# Mutating a minibinder against a DUF7668 domain protein

The target is a DUF7668 domain-containing protein from Sphingomonadales.

Target sequence: MAEKDDAEHPIPLEWRPLLTNVAAAFVEGDFGLERGIEGVAPVDAETQEWIAESIDAYGETLAPLDPTVWERSCYSWDGANNHWRLLVDLTTVAEPVSDLVLHARLSDTDPPMLTIYAVYVP

Starting binder sequence: DEEEEEEAIARVLYLLRSLLSDGAYADIEEEMVQTASFFLKRGDASEALFYLYVVRERQRERLARQ

This is the structural model for those sequences.
């Protein structure tokens, strides 16, 4: 059960497959998630362009998520907007845990919907 | 509401100015401004603020390792 407090928490096991699928799509260059992932909103053109530029500027090739990304990846509750904010560390070929972070939100709905906000180096 | 958004924008600008004046972030200044601006232009001041907190926390973690 996801917490609705001000603290950061590890990503729940039940959310990890969805995030792994998003990362896998990005590995294939599908930054707009055009192939569709159940539970994930399409990524608008401005956002997908920004994500592609951020990853290109980083200069490493994305790879499927290494299990160790979950050690630092976290969520927190945004009570003002009734959703969870997620920060998921990304994997590159050279780095199991890279400096790139996927910033997303997960709705407090049934079923929940994941929305991709950005990829950046914090 | 508008008052809460304005407060969030003010907090973003204040925190951004603080981080830009800190030499520890010199190598990512352009990226930090562009990313915060991206969120602000979309009306997502709270996400811009969150992003800046993450940047600051990652720097604090780096310093703690030293």
């Amino acid at each position: 059960m996801a917490e609705k407090d001000d603290a950061e928490h590890p990503i729940p096991l039940e959310w990890r497959p969805l995030l792994t699928n998003v990362a896998a799509a990005f590995v294939e260059g599908d930054f707009g998630l055009e192939r569709g992932i159940e539970g994930v909103a399409p990524v608008d053109a401005e956002t997908q362009e920004w994500i592609a530029e951020s990853i290109d500027a980083y200069g490493e090739t994305l790879a499927p998520l290494d299990p160790t990304v979950w050690e630092r990846s976290c969520y927190s509750w945004d009570g003002a907007n009734n959703h969870w904010r997620l920060l998921v560390d990304l994997t590159t070929v050279a780095e199991p845990v890279s400096d790139l972070v996927l910033h997303a939100r997960l709705s407090d709905t049934d079923p929940p919907m994941l929305t991709i906000y950005a990829v950046y180096v914090p | 509401d508008e008052e809460e958004e304005e407060e969030a924008i003010a907090r973003v600008l204040y925190l951004l100015r603080s981080l830009l004046s800190d030499g520890a972030y010199a190598d990512i200044e352009e990226e930090m401004v562009q990313t915060a601006s991206f969120f602000l232009k979309r009306g997502d001041a709270s996400e811009a603020l969150f992003y800046l907190y993450v940047v600051r926390e990652r720097q604090r973690e780096r310093l703690a390792r030293q």

All structures and binding effects described here are computed predictions, and only experiments could confirm them.

## F38E+Y51F

The binder's F38, in helix 2, rests against the target's E46 and W50, while Y51, in helix 3, lies on the target's Y120. Mutating both is expected to help, and this variant becomes the baseline.

E38 still meets W50, F51 reaches the target's P122 as well as Y120, and the binder's R42 gains a hydrogen bond to the backbone of target E46. Phenylalanine may suit the nonpolar Y120 and P122 patch, but neither mutation can be credited alone.

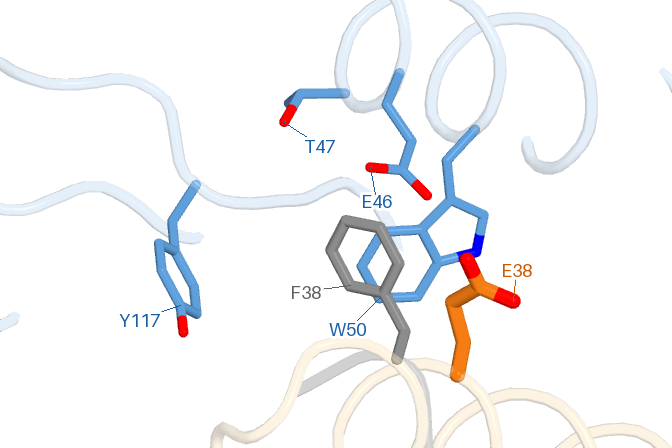
F38E beside target E46, T47, W50 and Y117, with the old side chain gray, the new one orange and target residues blue. In every panel, a dashed line is a polar contact in that particular model; a bond that most other predictions lack is treated as absent in the text.

## D44E

The binder's loop residue D44 forms a salt bridge with target R105 and a hydrogen bond with target Y117. Lengthening it to glutamate is expected to help, so the mutation is carried forward.

E44 only grazes Y117, and the binder's E47 also loses its bridge to R105 while settling against target H103. These contacts do not explain the gain.

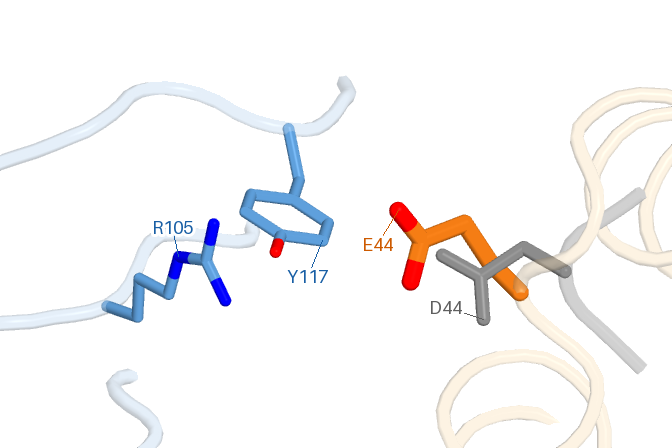
D44E with target R105 and Y117.

## S46D

In helix 3, the binder's S46 just brushes target R85. Aspartate here is expected to make little difference, and the baseline stands.

D46 only skims the target's N81 and R85, probably too loosely for its charge to count.

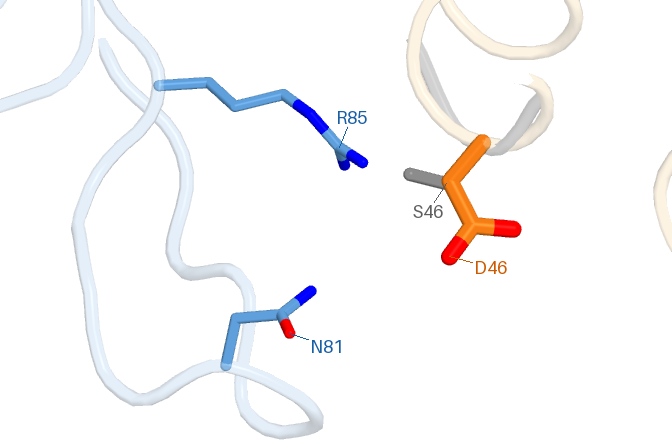
S46D near target N81 and R85.

## S46E+R58S

This variant pairs a mutation at the peripheral S46 with one at the binder's R58, which lies against target R72 and P122 and forms a salt bridge with target D89. The pair is expected to hurt and is dropped.

The new glutamate hardly reaches R85, and S58 keeps only a faint touch on P122. Losing the D89 bridge and arginine's long packing surface is the likelier cause.

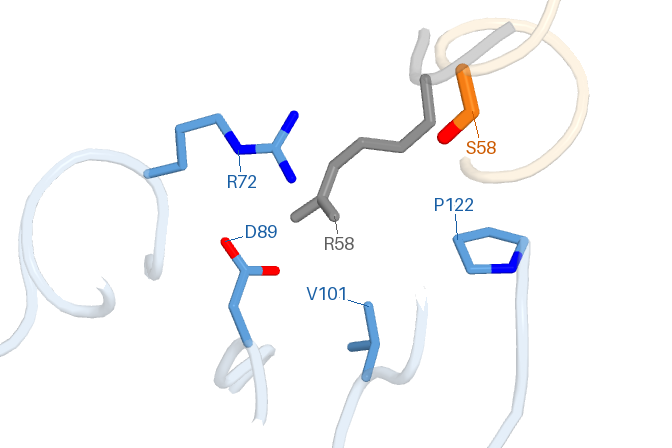
R58S among target R72, D89, V101 and P122.

## F50Y+E57H

The binder's F50 covers R85, L87 and H103 on the target's strands, and its E57 sits near the similarly charged target E8. With both mutated, predicted binding stays about level, so neither is kept.

Y50 donates a hydrogen bond to E8 but leaves H103, and H57 makes no lasting contact. The gains and losses may cancel.

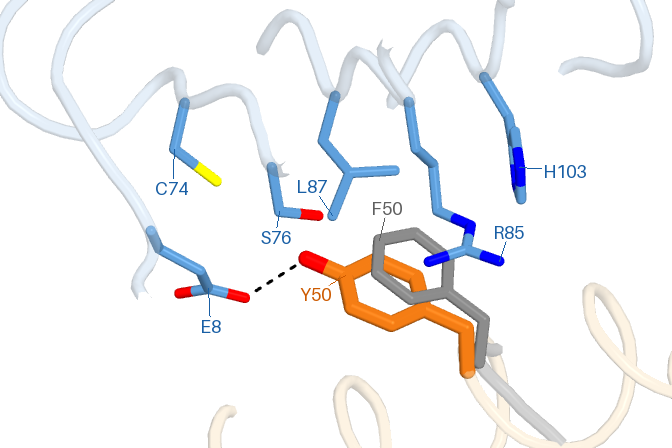
F50Y with target E8, R85, L87 and H103.

## S46E

The binder's S46, at the fringe of target R85, now becomes glutamate on its own. No real change is expected, and serine stays.

The longer side chain still only grazes R85. This points to R58S as the harmful half of the earlier pair.

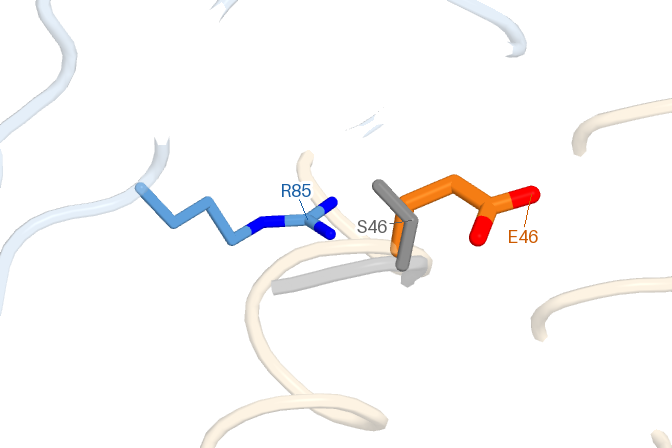
S46E next to target R85.

## E38L+E47V

The binder's E38 lies on target W50, near the acidic target E46. Its E47 forms a salt bridge with target R85, hydrogen-bonds to H103 and rests on Y117. Making both hydrophobic is expected to hurt badly, and the variant is discarded.

No reliable bound arrangement emerges, so there are no new contacts to read. Valine cannot supply E47's polar interactions, a plausible cause, though E38L may contribute.

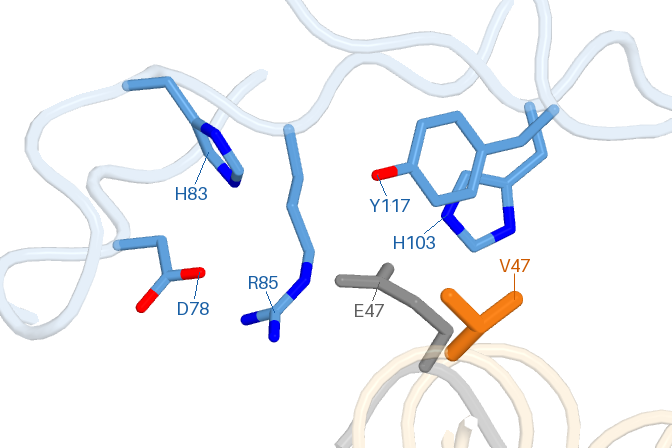
E47V laid onto the baseline's pose, with target R85, H103 and Y117.

## E61Y

Further along helix 3, the binder's E61 forms a salt bridge with target R72. A tyrosine in its place is expected to hurt, so glutamate remains.

Y61 finds no steady partner. The lost charge pairing probably matters, especially as the binder's R58 and R65 both bring positive charge close to R72.

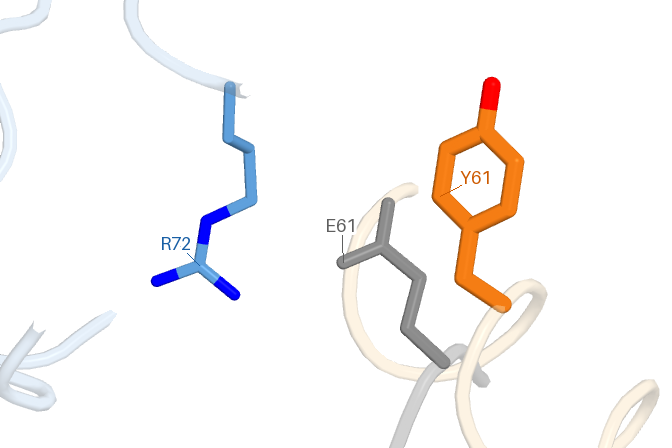
E61Y beside target R72.

## E38I+R58L

Isoleucine replaces the binder's E38 on target W50, and leucine replaces R58, the partner of target D89, R72 and P122. Together they are expected to hurt severely, and both are set aside.

The binder has no dependable placement on the target. Leucine cannot pair with D89, which may be the cause, but the effect of E38I cannot be separated out.

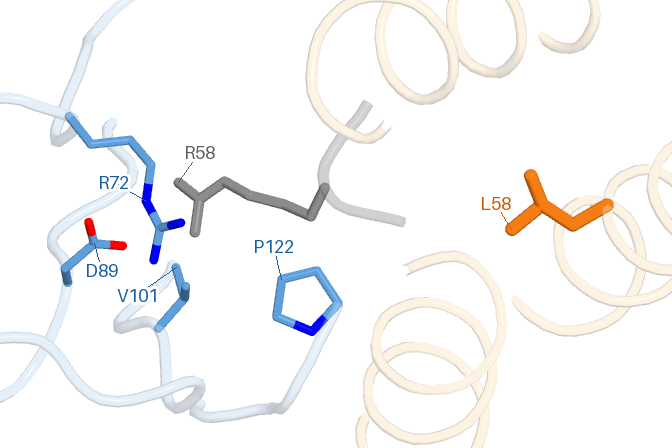
R58L superimposed on the baseline's pose, with target R72, D89 and P122.

## E47F+R65L

The binder's E47 makes polar contacts with target R85 and H103, while its R65 lies near the positive target R72. This double mutation is expected to hurt a great deal, leaving the baseline unchanged.

Again the modelled complex is too uncertain to interpret. Both variants that remove E47 fare badly, suggesting that this polar site wants a carboxylate, although each carries a second mutation.

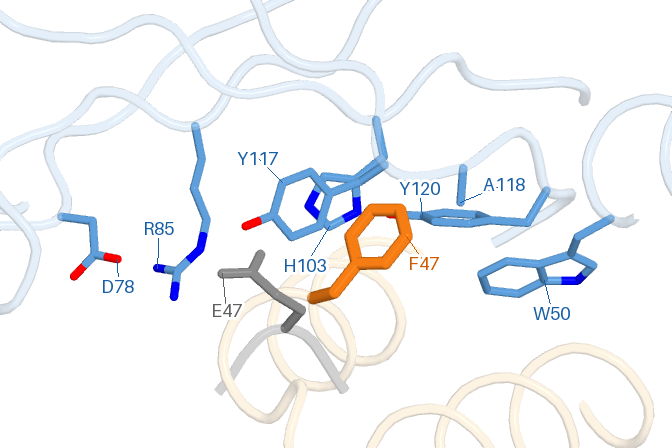
E47F overlaid on the baseline's pose, with target R85, H103, Y117 and Y120.

## F50L

The binder's F50, lying across target R85, L87 and H103, shrinks to leucine. This is expected to help, and it gives a new baseline.

L50 keeps all three partners. The binder's E47 switches its salt bridge from target R85 to R105 and moves away from the acidic target D78, while binder T35 gains contact with target W50. A smaller nonpolar side chain may let its neighbors seat better.

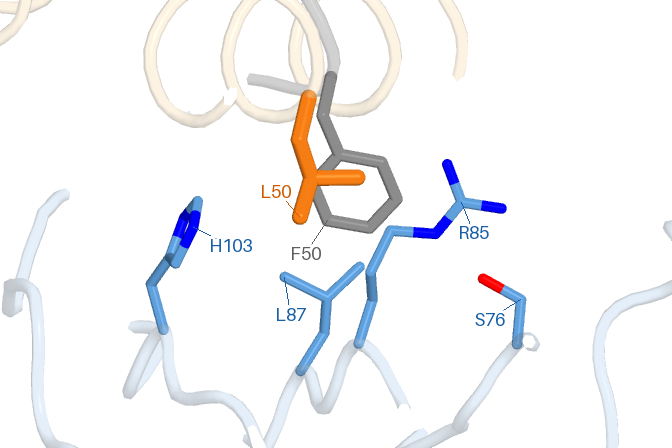
F50L against target S76, R85, L87 and H103.

## R58S

Serine alone now replaces the binder's R58, which bridges to target D89 and lies along R72 and P122. The mutation is expected to hurt greatly and is not kept.

No trustworthy pose is found. With just one mutation, the loss can be assigned to position 58, where serine is presumably too short and lacks the charge for D89.

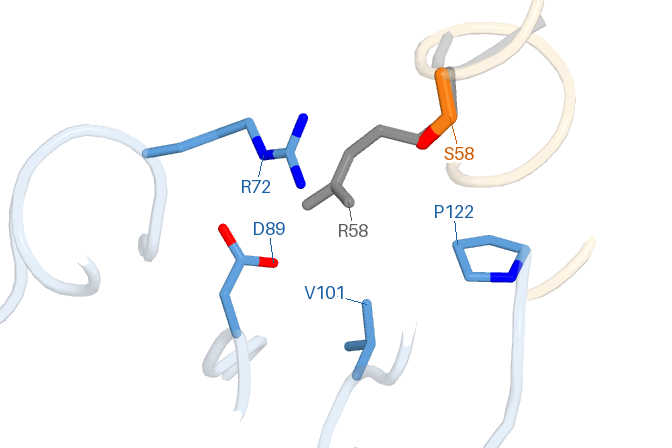
R58S placed on the baseline's pose, with target R72, D89, V101 and P122.

## R58A

The same binder arginine, with its contacts to target D89, R72 and P122, becomes alanine. This too is expected to hurt severely, so R58 stays.

The binder again lacks a convincing placement. Alanine favors helices, so the problem is probably the missing arginine interactions rather than a weakened helix.

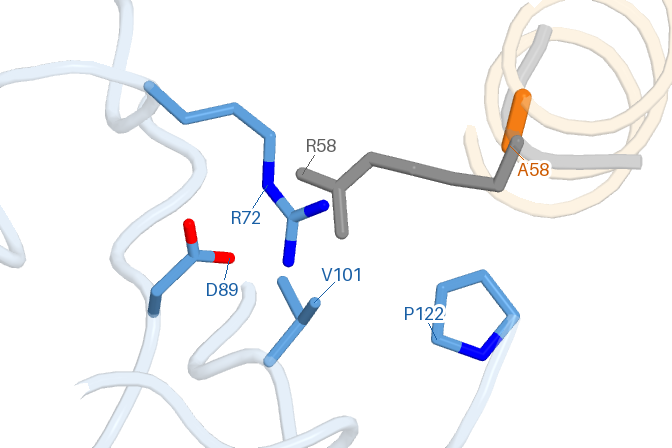
R58A mapped onto the baseline's pose, with target R72, D89, V101 and P122.

## S46D in the L50 baseline

The binder's S46 now lightly touches target R105. Aspartate is expected to leave binding much as it is, and is not adopted.

D46 merely brushes the target's N81 and R105. A nearby opposite charge seems to offer little without a firm contact.

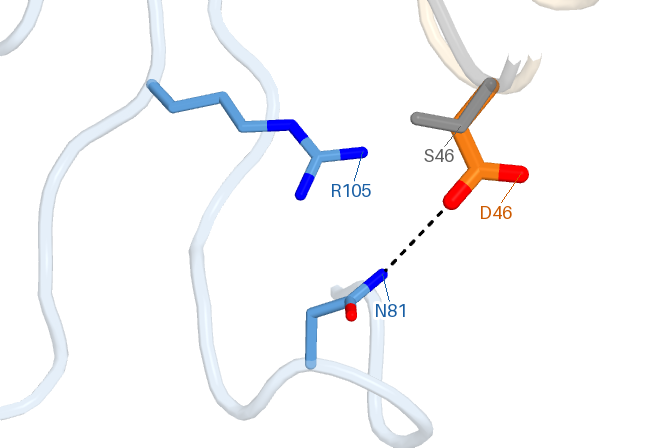
S46D near target N81 and R105.

## E31N+T35V

In helix 2, the binder's E31 has no stable target contact, and T35 sits on the target's W50 and Y120. The two mutations are expected to help and join the baseline.

N31 hydrogen-bonds to the backbone of target V121, while V35 keeps both aromatic partners. Asparagine can donate a hydrogen bond where glutamate cannot, and valine swaps threonine's hydroxyl for a methyl that may suit the rings. Either or both could account for the gain.

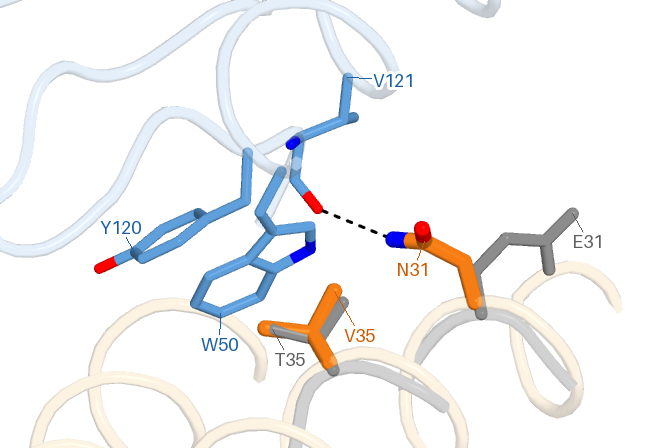
E31N+T35V with target W50, Y120 and V121.

## F39M

The binder's F39 nestles among target W50, H103, A118 and Y120. Methionine is expected neither to help nor to hurt appreciably, and phenylalanine is retained.

M39 holds W50 and Y120 and trades the other two for Y117. The binder's R42 exchanges its hydrogen bonds for a salt bridge to target E46. The site appears to accept either large nonpolar side chain.

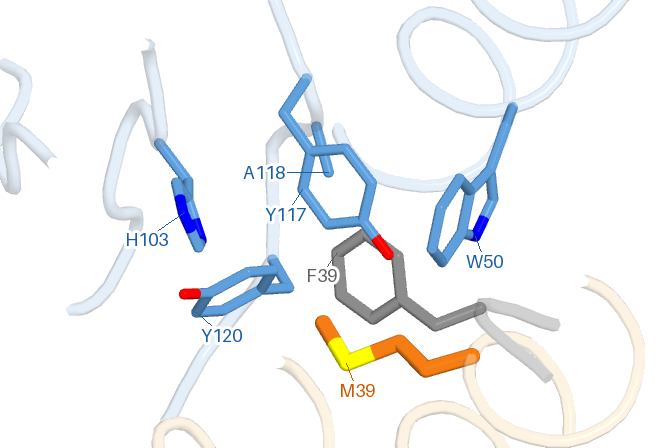
F39M among target W50, H103, Y117, A118 and Y120.

## R42N+R65D

The binder's R42 lies on target W50 and hydrogen-bonds to target T47 and the backbone of E46, while R65 sits near target R72. Replacing both arginines is expected to hurt, and the baseline holds.

N42 scarcely reaches the target's E46 and W50, D65 finds no steady partner, and the binder's L50 and V54 lose target L87. The shorter reach at position 42 is the likelier cause, though it is not isolated.

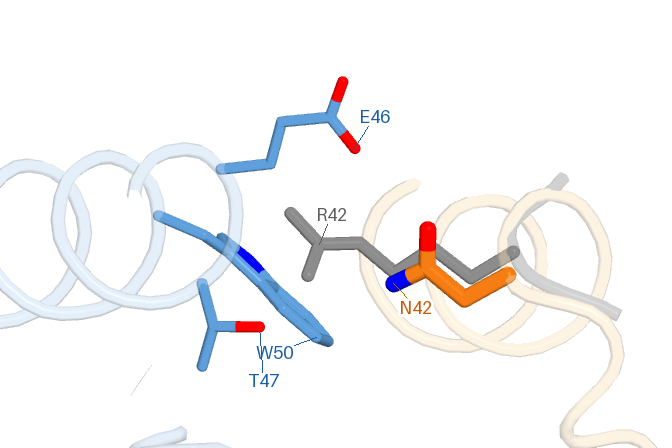
R42N with target E46, T47 and W50.

## The resulting design

The best design carries E31N+T35V+F38E+D44E+F50L+Y51F. It is predicted to bind far better than the starting binder, with a confidently modelled interface.

Final binder sequence: DEEEEEEAIARVLYLLRSLLSDGAYADIEENMVQVASEFLKRGEASEALLFLYVVRERQRERLARQ

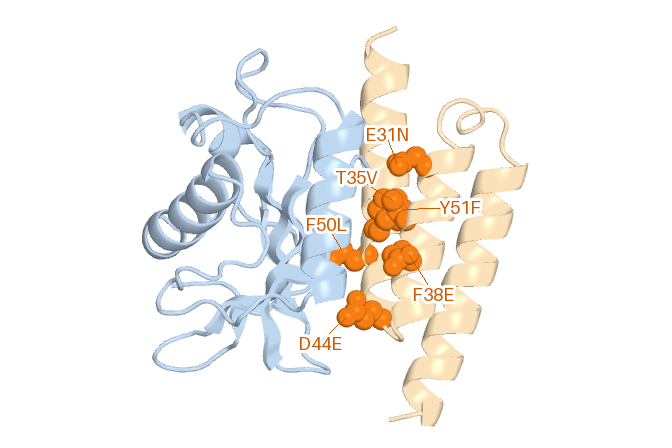
The whole final complex, with the target pale blue, the binder pale orange and side chains that differ from the start as orange spheres.

## What the target wants from a binder

The predictions favor a nonpolar center. Binder V35 and F39 cover the target's W50 and Y120, with methionine tolerated at 39. Leucine is preferred to phenylalanine at binder position 50, over target R85, L87 and H103. Binder F51, V54 and V55 extend this surface across target Y120, L87 and P122.

Around that center, they favor long polar side chains with definite partners. The clearest case is binder R58, paired with target D89. Single mutations also support glutamate at binder positions 44 and 61. Evidence from double mutations supports binder E47 by target H103 and R105, R42 against the target helix bearing E46, T47 and W50, and N31 by the backbone of target V121.

The predictions argue against shortening R58 or replacing E61 with tyrosine. Hydrophobic residues at binder positions 38 and 47 also look risky, though they were tried only in double mutations. Adding negative charge at the peripheral binder position 46 is expected to gain nothing.